# Shaping a minibinder for 6-carboxy-5,6,7,8-tetrahydropterin synthase

A glycine flanked by two histidines is the landmark of this site on 6-carboxy-5,6,7,8-tetrahydropterin synthase from Actinomycetes. It lies in a strand, with its backbone open to pairing with a 91-residue minibinder. Every structure and binding outcome here is computed, and none is measured.

Target sequence, possibly one domain of the protein: MFEITKRFTIEAAHFLPLVPDQHPCANMHGHSYVVEVSVAGELDEYGWVMDFAEIGSVFEPIRTLLDHRLLNDVAGLENPTSEIMSQWIFESMRPNVPRLAWVKVSETATSSSTYRPG

Starting binder: GFYDDFYSSEEMEELLEELRNLELPNGYKVSDVKVKYDEEEEEYRILIEVKDEKGKIVGIFHVFVSEFLSPPIEDVIELAKVILDHIEKLR

Computed backbone of the complex, before any changes:
């Protein structure tokens, strides 16, 4: 059993509408997000779990929706915590990547959220 | 300085000029941009100061930029424009 990971970057703005008004995250701000996606499986005849280029192709529509956008304007991301982002991205990719294992979203160098289906 | 030029003076002037040229609602204008390094988060912050027509600060907006990703200034400019285009959505 192998697990492969591909990393993407997205520049986006957000605010967290459910936190108290005085919380810093209530104010709109921008991040360079890192999105990591992981696919698990056995090796094929080439010694691959999956072609990384195919993972990139499945992610590209997601990049188009999120990159340089206000995340709060995207359906399903009205409260765009990194937790909700990771789940949203996972569910968006899963129909085209059946062996998708998890999605991880990092807002900073020191913090991240990972969604794994249960 | 010790928090040295993550973006060059020319890049920061380009950022400020691009943002000052935006037509913002309510007579708001971008008055300053600064770069600060946050050692705890290991990230640079671009601070975008906006004032009203009376010179009162109405907001300071942050773009967090990882020194390891080092996005080109054009990406930062465009993200700042997204934030400023939505300035009235914050309540």
């Amino acid at each position: 059993m192998f697990e492969i990971t591909k990393r993407f970057t997205i520049e986006a703005a957000h605010f967290l509408p459910l936190v108290p008004d005085q919380h810093p995250c209530a104010n709109m701000h921008g991040h360079s997000y890192v999105v990591e996606v992981s696919v698990a499986g056995e090796l094929d005849e080439y010694g691959w779990v999956m072609d990384f280029a195919e993972i990139g192709s499945v992610f590209e529509p997601i990049r188009t929706l999120l990159d340089h956008r206000l995340l709060n304007d995207v359906a399903g991301l009205e409260n765009p915590t990194s937790e909700i982002m990771s789940q949203w991205i996972f569910e968006s990719m899963r129909p085209n990547v059946p062996r998708l294992a998890w999605v991880k979203v990092s807002e900073t160098a020191t913090s991240s959220s990972t969604y794994r289906p249960g | 300085g010790f928090y040295d030029d993550f973006y060059s003076s020319e890049e920061m002037e380009e950022l400020l000029e691009e943002l000052r040229n935006l037509e913002l609602p309510n007579g708001y204008k971008v008055s300053d941009v600064k770069v600060k390094y946050d050692e705890e988060e290991e990230e640079y912050r671009i601070l975008i100061e906006v004032k009203d027509e009376k010179g009162k600060i109405v907001g300071i907006f942050h773009v967090f930029v990882s020194e390891f990703l080092s996005p080109p200034i054009e990406d930062v400019i465009e993200l700042a424009k997204v934030i400023l285009d939505h300035i009235e959505k914050l309540r």

The binder's third strand pairs with the target's Gly30 and Ser32, while its second helix lies across the neighbouring surface. Each design is compared with the parent sequence, meaning the best one so far. Residues belong to the binder unless identified as the target's.

## 1. Leu79Tyr

What happens when an aromatic ring replaces this leucine in the second helix?

Prediction: The modelled interface deteriorates sharply. Leu79 rests against the target's Glu11, Ala12, Ala13 and Gly30, whereas the tyrosine design finds no reliable placement. Such small residues let the helix approach closely, probably leaving too little room for a ring.

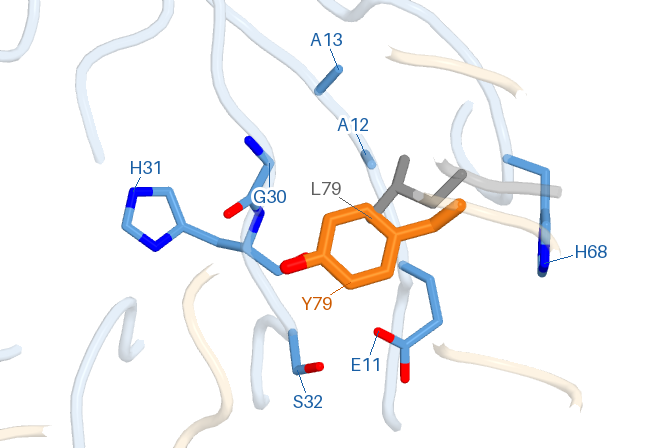
Leu79Tyr near the target's Glu11, Ala12, Ala13 and Gly30, with the old side chain gray, the new one orange and target residues blue. Each close-up shows one of several predicted models, with close polar atoms joined by dashes; the text counts only contacts that most of the models share.

## 2. Leu69Val

How does a shorter hydrophobic side chain fare in the loop after the third strand?

Prediction: The modelled interface improves. Leucine touches the target's Thr9, Ser32 and Val34, and valine keeps Thr9 and Ser32. Far away, Arg91 gains a salt bridge to the target's Asp21 and contact with its Ala26. The compact side chain may let the whole binder settle differently. Val69 enters the parent sequence.

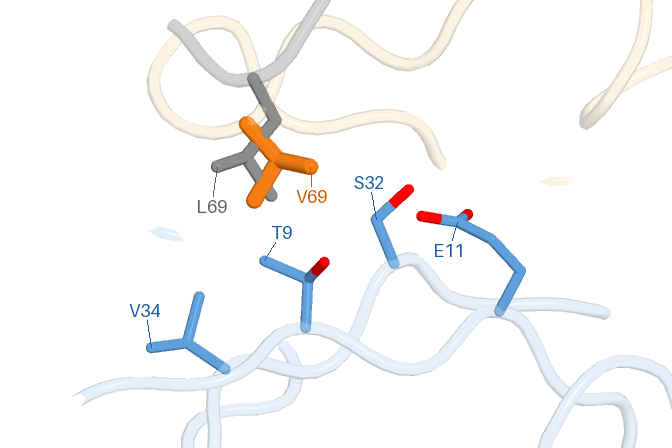
Leu69Val beside the target's Thr9, Ser32 and Val34.

## 3. Phe64Tyr

What does a hydroxyl do on this ring in the pairing strand?

Prediction: Binding is predicted to be weaker. Both rings lie against the target's His29 and His31, and the backbone hydrogen bonds to its Gly30 and Ser32 persist. Arg91 leaves the target's Ala26, but the local contacts do not explain the decline.

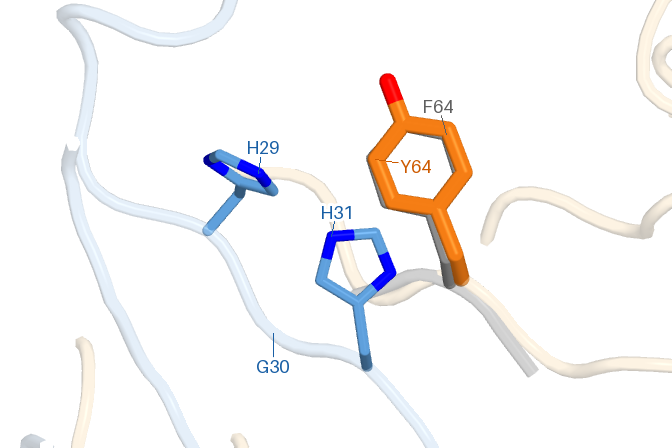
Phe64Tyr with the target's His29, Gly30 and His31.

## 4. Val69Gln

How does the same loop respond to a polar amide?

Prediction: Predicted binding is much weaker. Valine's packing against the target's Thr9 and Ser32 gives way to a complex with no dependable arrangement. Since leucine and valine both dock, this spot seems to prefer a nonpolar side chain.

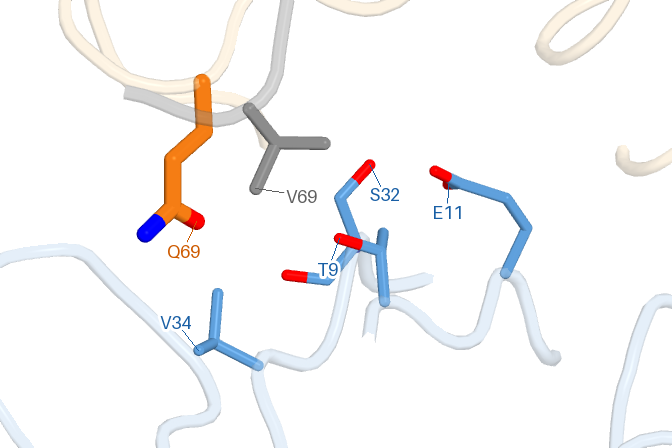
Val69Gln near the target's Thr9, Ser32 and Val34.

## 5. Ser66Thr + Asp75Leu

What follows from adding a methyl in the strand and removing a charge from the helix?

Prediction: The modelled interface suffers a large decline. Unlike the uninvolved serine, Thr66 hydrogen-bonds to the backbone of the target's Ser32 and touches its Thr108 and Ala109. However, Asp75's packing and backbone hydrogen bond with the target's His68 disappear, and Leu75 only grazes its Glu11. That loss is a plausible cause, though neither replacement is tested alone.

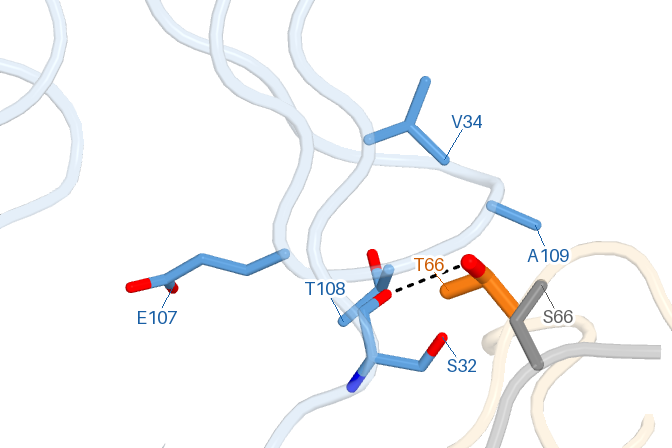
Ser66Thr near the target's Ser32, Thr108 and Ala109.

## 6. Glu43Ile + Ser66Asn

What about an isoleucine in the second strand together with an amide in the third?

Prediction: Predicted binding weakens. Glu43 leans on the target's Thr108, while isoleucine makes no lasting contact. Asn66 merely brushes the target's Ser32 and Glu107 to Ala109. The pair appears to give up packing for little return.

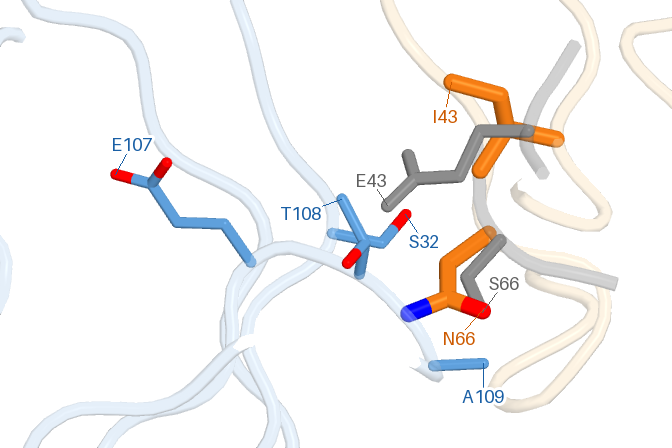
Glu43Ile + Ser66Asn by the target's Ser32, Glu107, Thr108 and Ala109.

## 7. Phe68Glu + Leu90Ser

What happens when two hydrophobic loop residues become polar?

Prediction: Predicted binding is stronger. Phe68 has no consistent partner, but glutamate lies against the target's Arg7 and forms a salt bridge with it. Ser90 preserves leucine's contact with the target's Met28, and Glu41 gains packing on its Thr110. The charge pair is an appealing explanation, although Ser90 may contribute. Both replacements are carried forward.

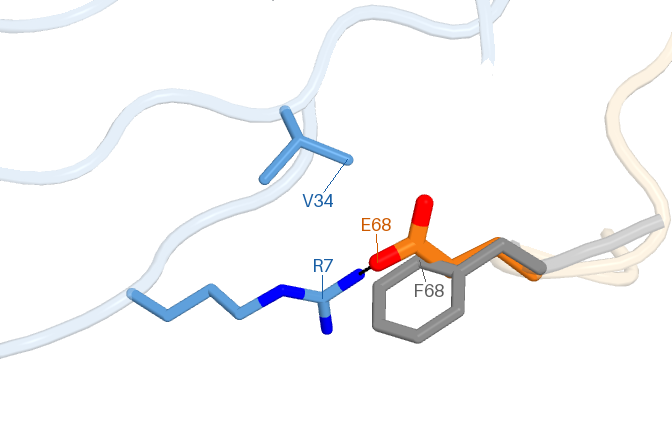
Phe68Glu with the target's Arg7 and Val34.

## 8. His86Leu

How does leucine fare late in the second helix?

Prediction: The modelled interface deteriorates badly. Histidine touches the target's Met28 and Leu70, yet the leucine design cannot be placed with confidence. Those neighbours are hydrophobic, but the target's Asp73 is also close, so a purely nonpolar side chain may be a poor match.

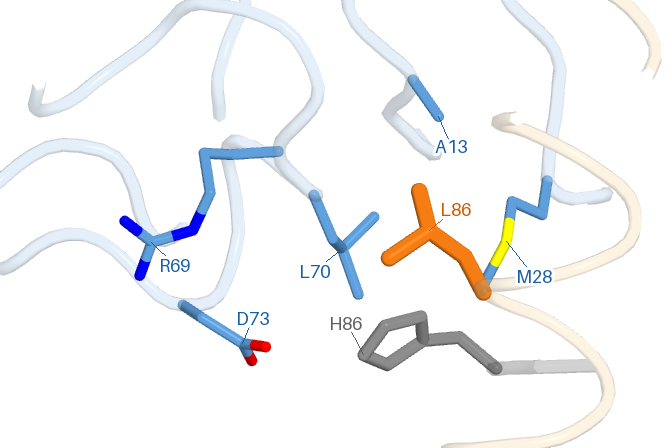
His86Leu among the target's Met28, Leu70 and Asp73.

## 9. Val65Ser

What is the effect of serine at a strand position that only skims the target?

Prediction: Predicted binding falls steeply. Val65 has just a glancing contact with the target's Ser32, but with serine no convincing complex emerges. Interface contacts cannot account for this. Valine favors strands and may support the binder's own fold.

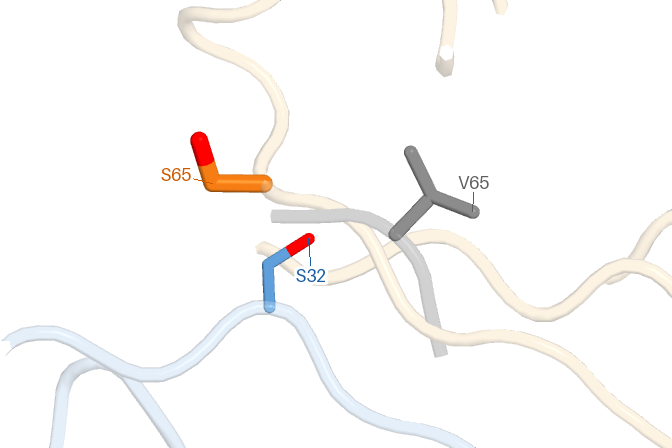
Val65Ser, laid onto the earlier design's pose, beside the target's Ser32.

## 10. His86Asn

What does a small amide do in place of this histidine?

Prediction: The modelled interface gets better. Asparagine keeps contact with the target's Leu70 and releases its Met28. Ser90 now reaches the target's Asn27, while Ile83 loses its Ala13. A smaller side chain that remains polar may help the helix end settle. Asn86 joins the parent sequence.

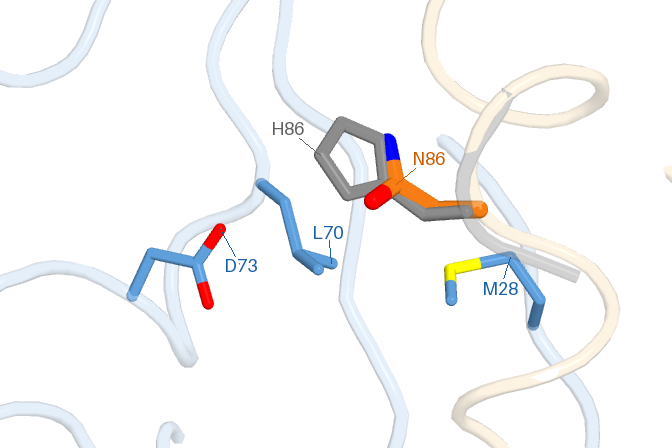
His86Asn near the target's Met28, Leu70 and Asp73.

## 11. Glu41Asp + Arg91His

What comes of shortening a loop acid and exchanging the terminal arginine?

Prediction: Predicted binding is about the same. Asp41 retains the hydrogen bond to the target's Thr110 and touches its Thr108, while Glu42 meets its Ala109. Arg91 only skims the target's Ala26 and Asn27, whereas histidine rests on its Asp21. These added contacts bring no clear benefit, so the parent sequence stays.

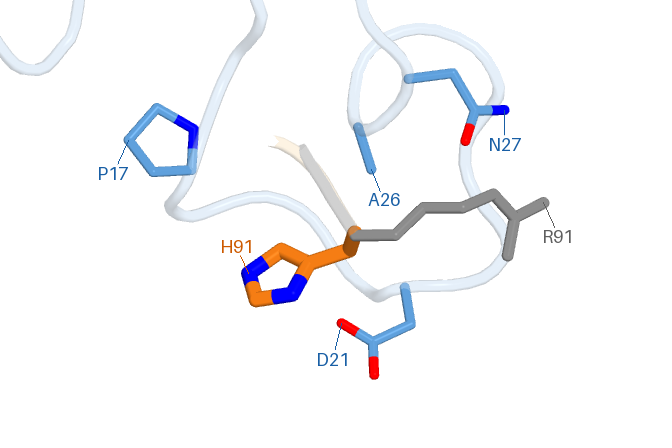
Arg91His near the target's Asp21, Ala26 and Asn27.

## 12. Phe64Tyr

How does this tyrosine behave in the current parent sequence?

Prediction: The modelled interface holds level. The ring again meets the target's His29 and His31, with strand pairing intact. The hydroxyl offers no advantage in either background, so Phe64 remains.

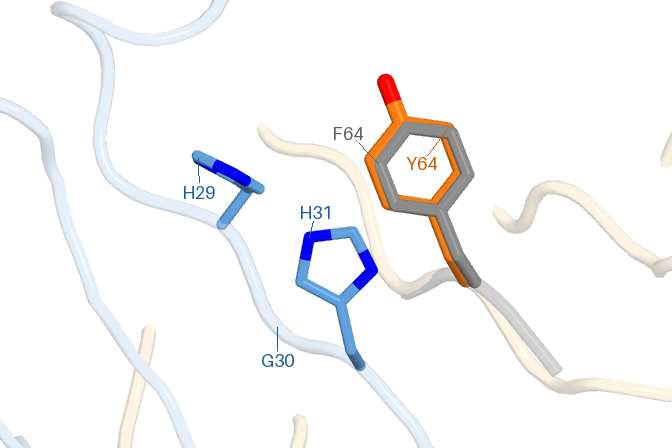
Phe64Tyr beside the target's His29, Gly30 and His31.

## 13. Asn86Tyr

What happens with a large aromatic side chain at this helix position?

Prediction: Predicted binding is far weaker. Tyrosine adds the target's Met28 to the Leu70 contact, and Ile83 regains its Ala13. But Lys89 loses its salt bridge to the target's Asp73, and both Lys89 and Ser90 leave its Phe15. The ring probably displaces the helix end. Taken together, the variants suggest that position 86 needs both modest size and polarity.

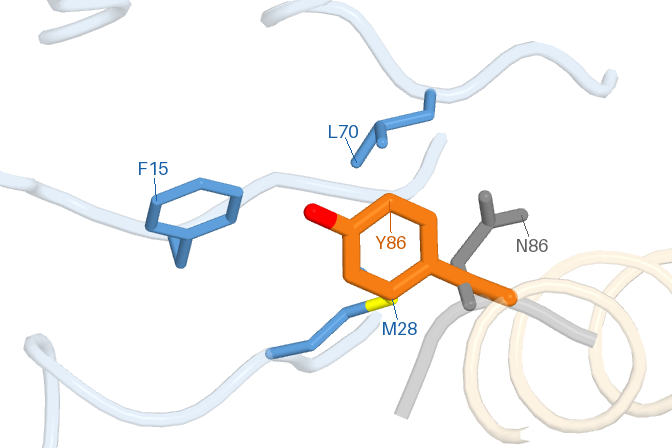
Asn86Tyr with the target's Phe15, Met28 and Leu70.

## 14. Phe61Tyr + Glu78Arg

What results from a hydroxyl in the third strand and a charge reversal in the helix?

Prediction: The modelled interface improves. Phe61 only brushes the target's Met28, while Tyr61 settles against its Asn27, which also gains a hydrogen bond from the Ile60 backbone. Arg78 turns glutamate's faint touch on the target's His68 into packing, perhaps through its longer reach. Either replacement could be responsible, and both are kept.

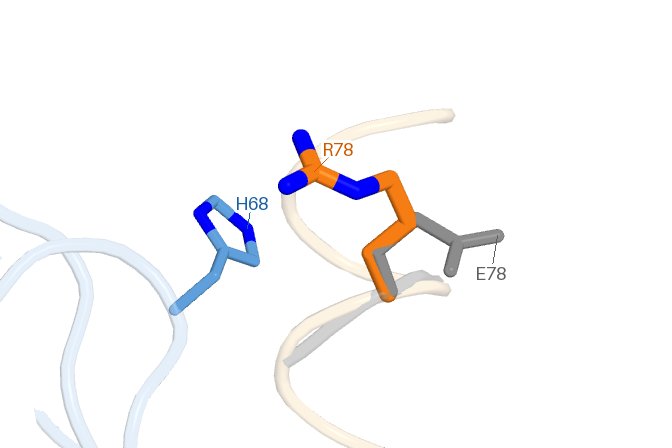
Glu78Arg beside the target's His68.

## 15. His62Glu + Ser66Leu

How does the pairing strand respond to an acid and a leucine?

Prediction: Little changes in predicted binding. Glu62 keeps histidine's hydrogen bond to the target's Gly30, as suits a link between backbones. Leu66 packs against the target's Ser32, which serine only grazes, and its Thr108. Tyr61 also reaches the target's Met28. With no net gain, neither replacement is adopted.

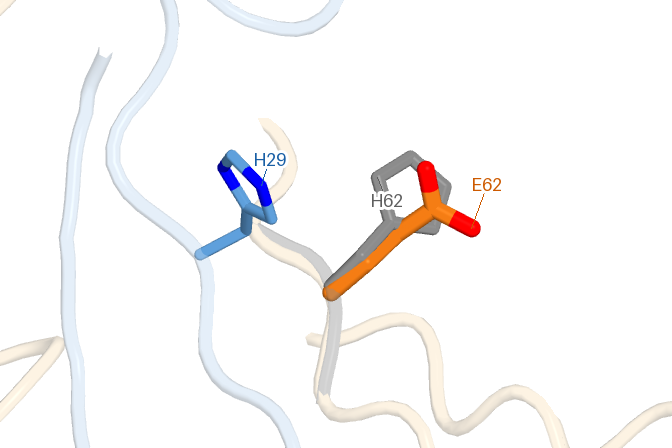
His62Glu next to the target's His29.

## 16. Leu79Ser

What does a small polar side chain do at the middle of the helix face?

Prediction: The modelled interface worsens greatly. Leucine's packing on the target's Glu11 to Ala13 and Gly30 dwindles to faint touches on its Glu11, Ala12 and His68. Ile60 and Tyr61 lose the target's Asn27, and a salt bridge from Arg91 to its Asp21 does not compensate. Serine seems to underfill the space that tyrosine probably overfills.

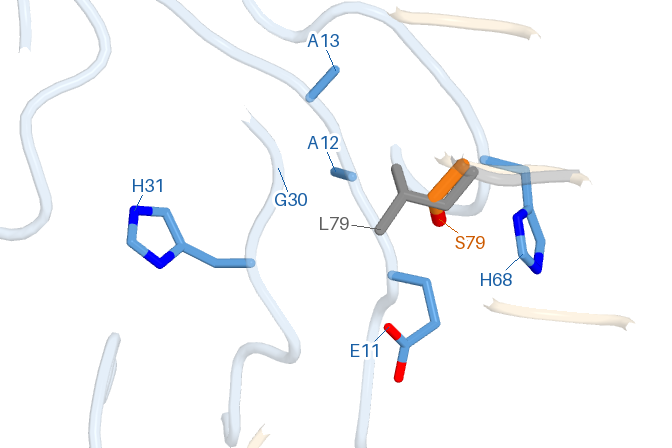
Leu79Ser over the target's Glu11, Ala12, Ala13 and Gly30.

## 17. Val65Leu + Ile83Val

What happens when one hydrophobic side chain grows and another shrinks?

Prediction: Predicted binding is essentially unchanged. Leu65, like valine, skims the target's Ser32, and its tolerance fits a structural role for a hydrophobic residue here. Val83 keeps the target's Ala13, Met28 and His29 but loses its Gly30. Ser66 gains a backbone hydrogen bond to the target's Ser32, while Ile60 and Tyr61 let go of its Asn27. Gains and losses may cancel, and the parent sequence stands.

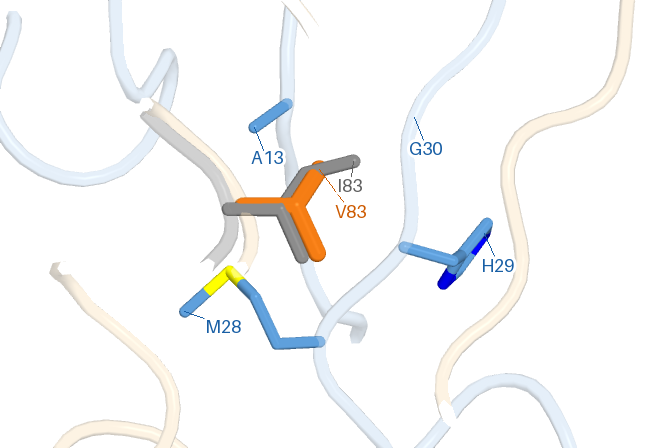
Ile83Val with the target's Ala13, Met28, His29 and Gly30.

## What this target wants

Design 14 is the best overall, carrying Phe61Tyr + Phe68Glu + Leu69Val + Glu78Arg + His86Asn + Leu90Ser. Its interface is modelled with confidence, and its predicted binding is far stronger than that of the starting binder.

Final sequence: GFYDDFYSSEEMEELLEELRNLELPNGYKVSDVKVKYDEEEEEYRILIEVKDEKGKIVGIYHVFVSEEVSPPIEDVIRLAKVILDNIEKSR

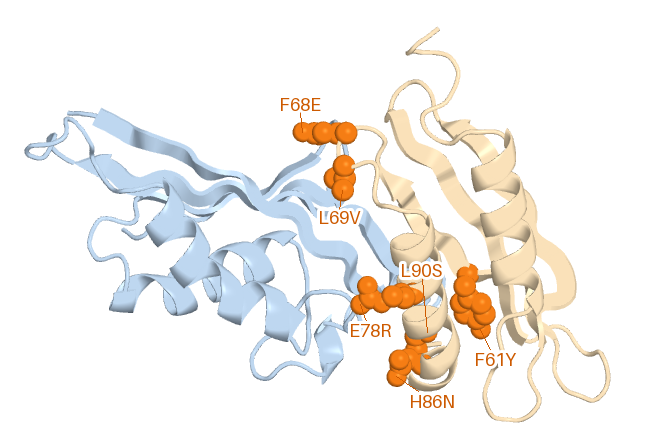
The whole final complex, with the target pale blue, the binder pale orange and side chains that differ from the start as orange spheres.

The predictions favor a strand that pairs with the target's Gly30 and Ser32 through the backbone at positions 62 and 64, with phenylalanine against the target's His29 and His31. Beside it, they favor medium-sized aliphatic side chains: leucine at 79 over the target's alanines and glycine, isoleucine or valine at 83, and valine at 69. Position 65 does best staying hydrophobic, and 86 with a small polar amide.

Around this centre, the favored design pairs Glu68 with the target's Arg7 and Lys89 with its Asp73. Asp75 and Arg78 meet the target's His68, Tyr61 and Ser90 its Asn27, and Glu41 its Thr108 and Thr110. The individual worth of these outer contacts is less certain, because none is isolated by a single replacement.

The predictions disfavor tyrosine at 79 or 86, serine at 65 or 79, glutamine at 69 and leucine at 86, and they suggest caution about removing Asp75 or Glu43. Across these designs, matching size and polarity to each spot appears to matter more than adding contacts.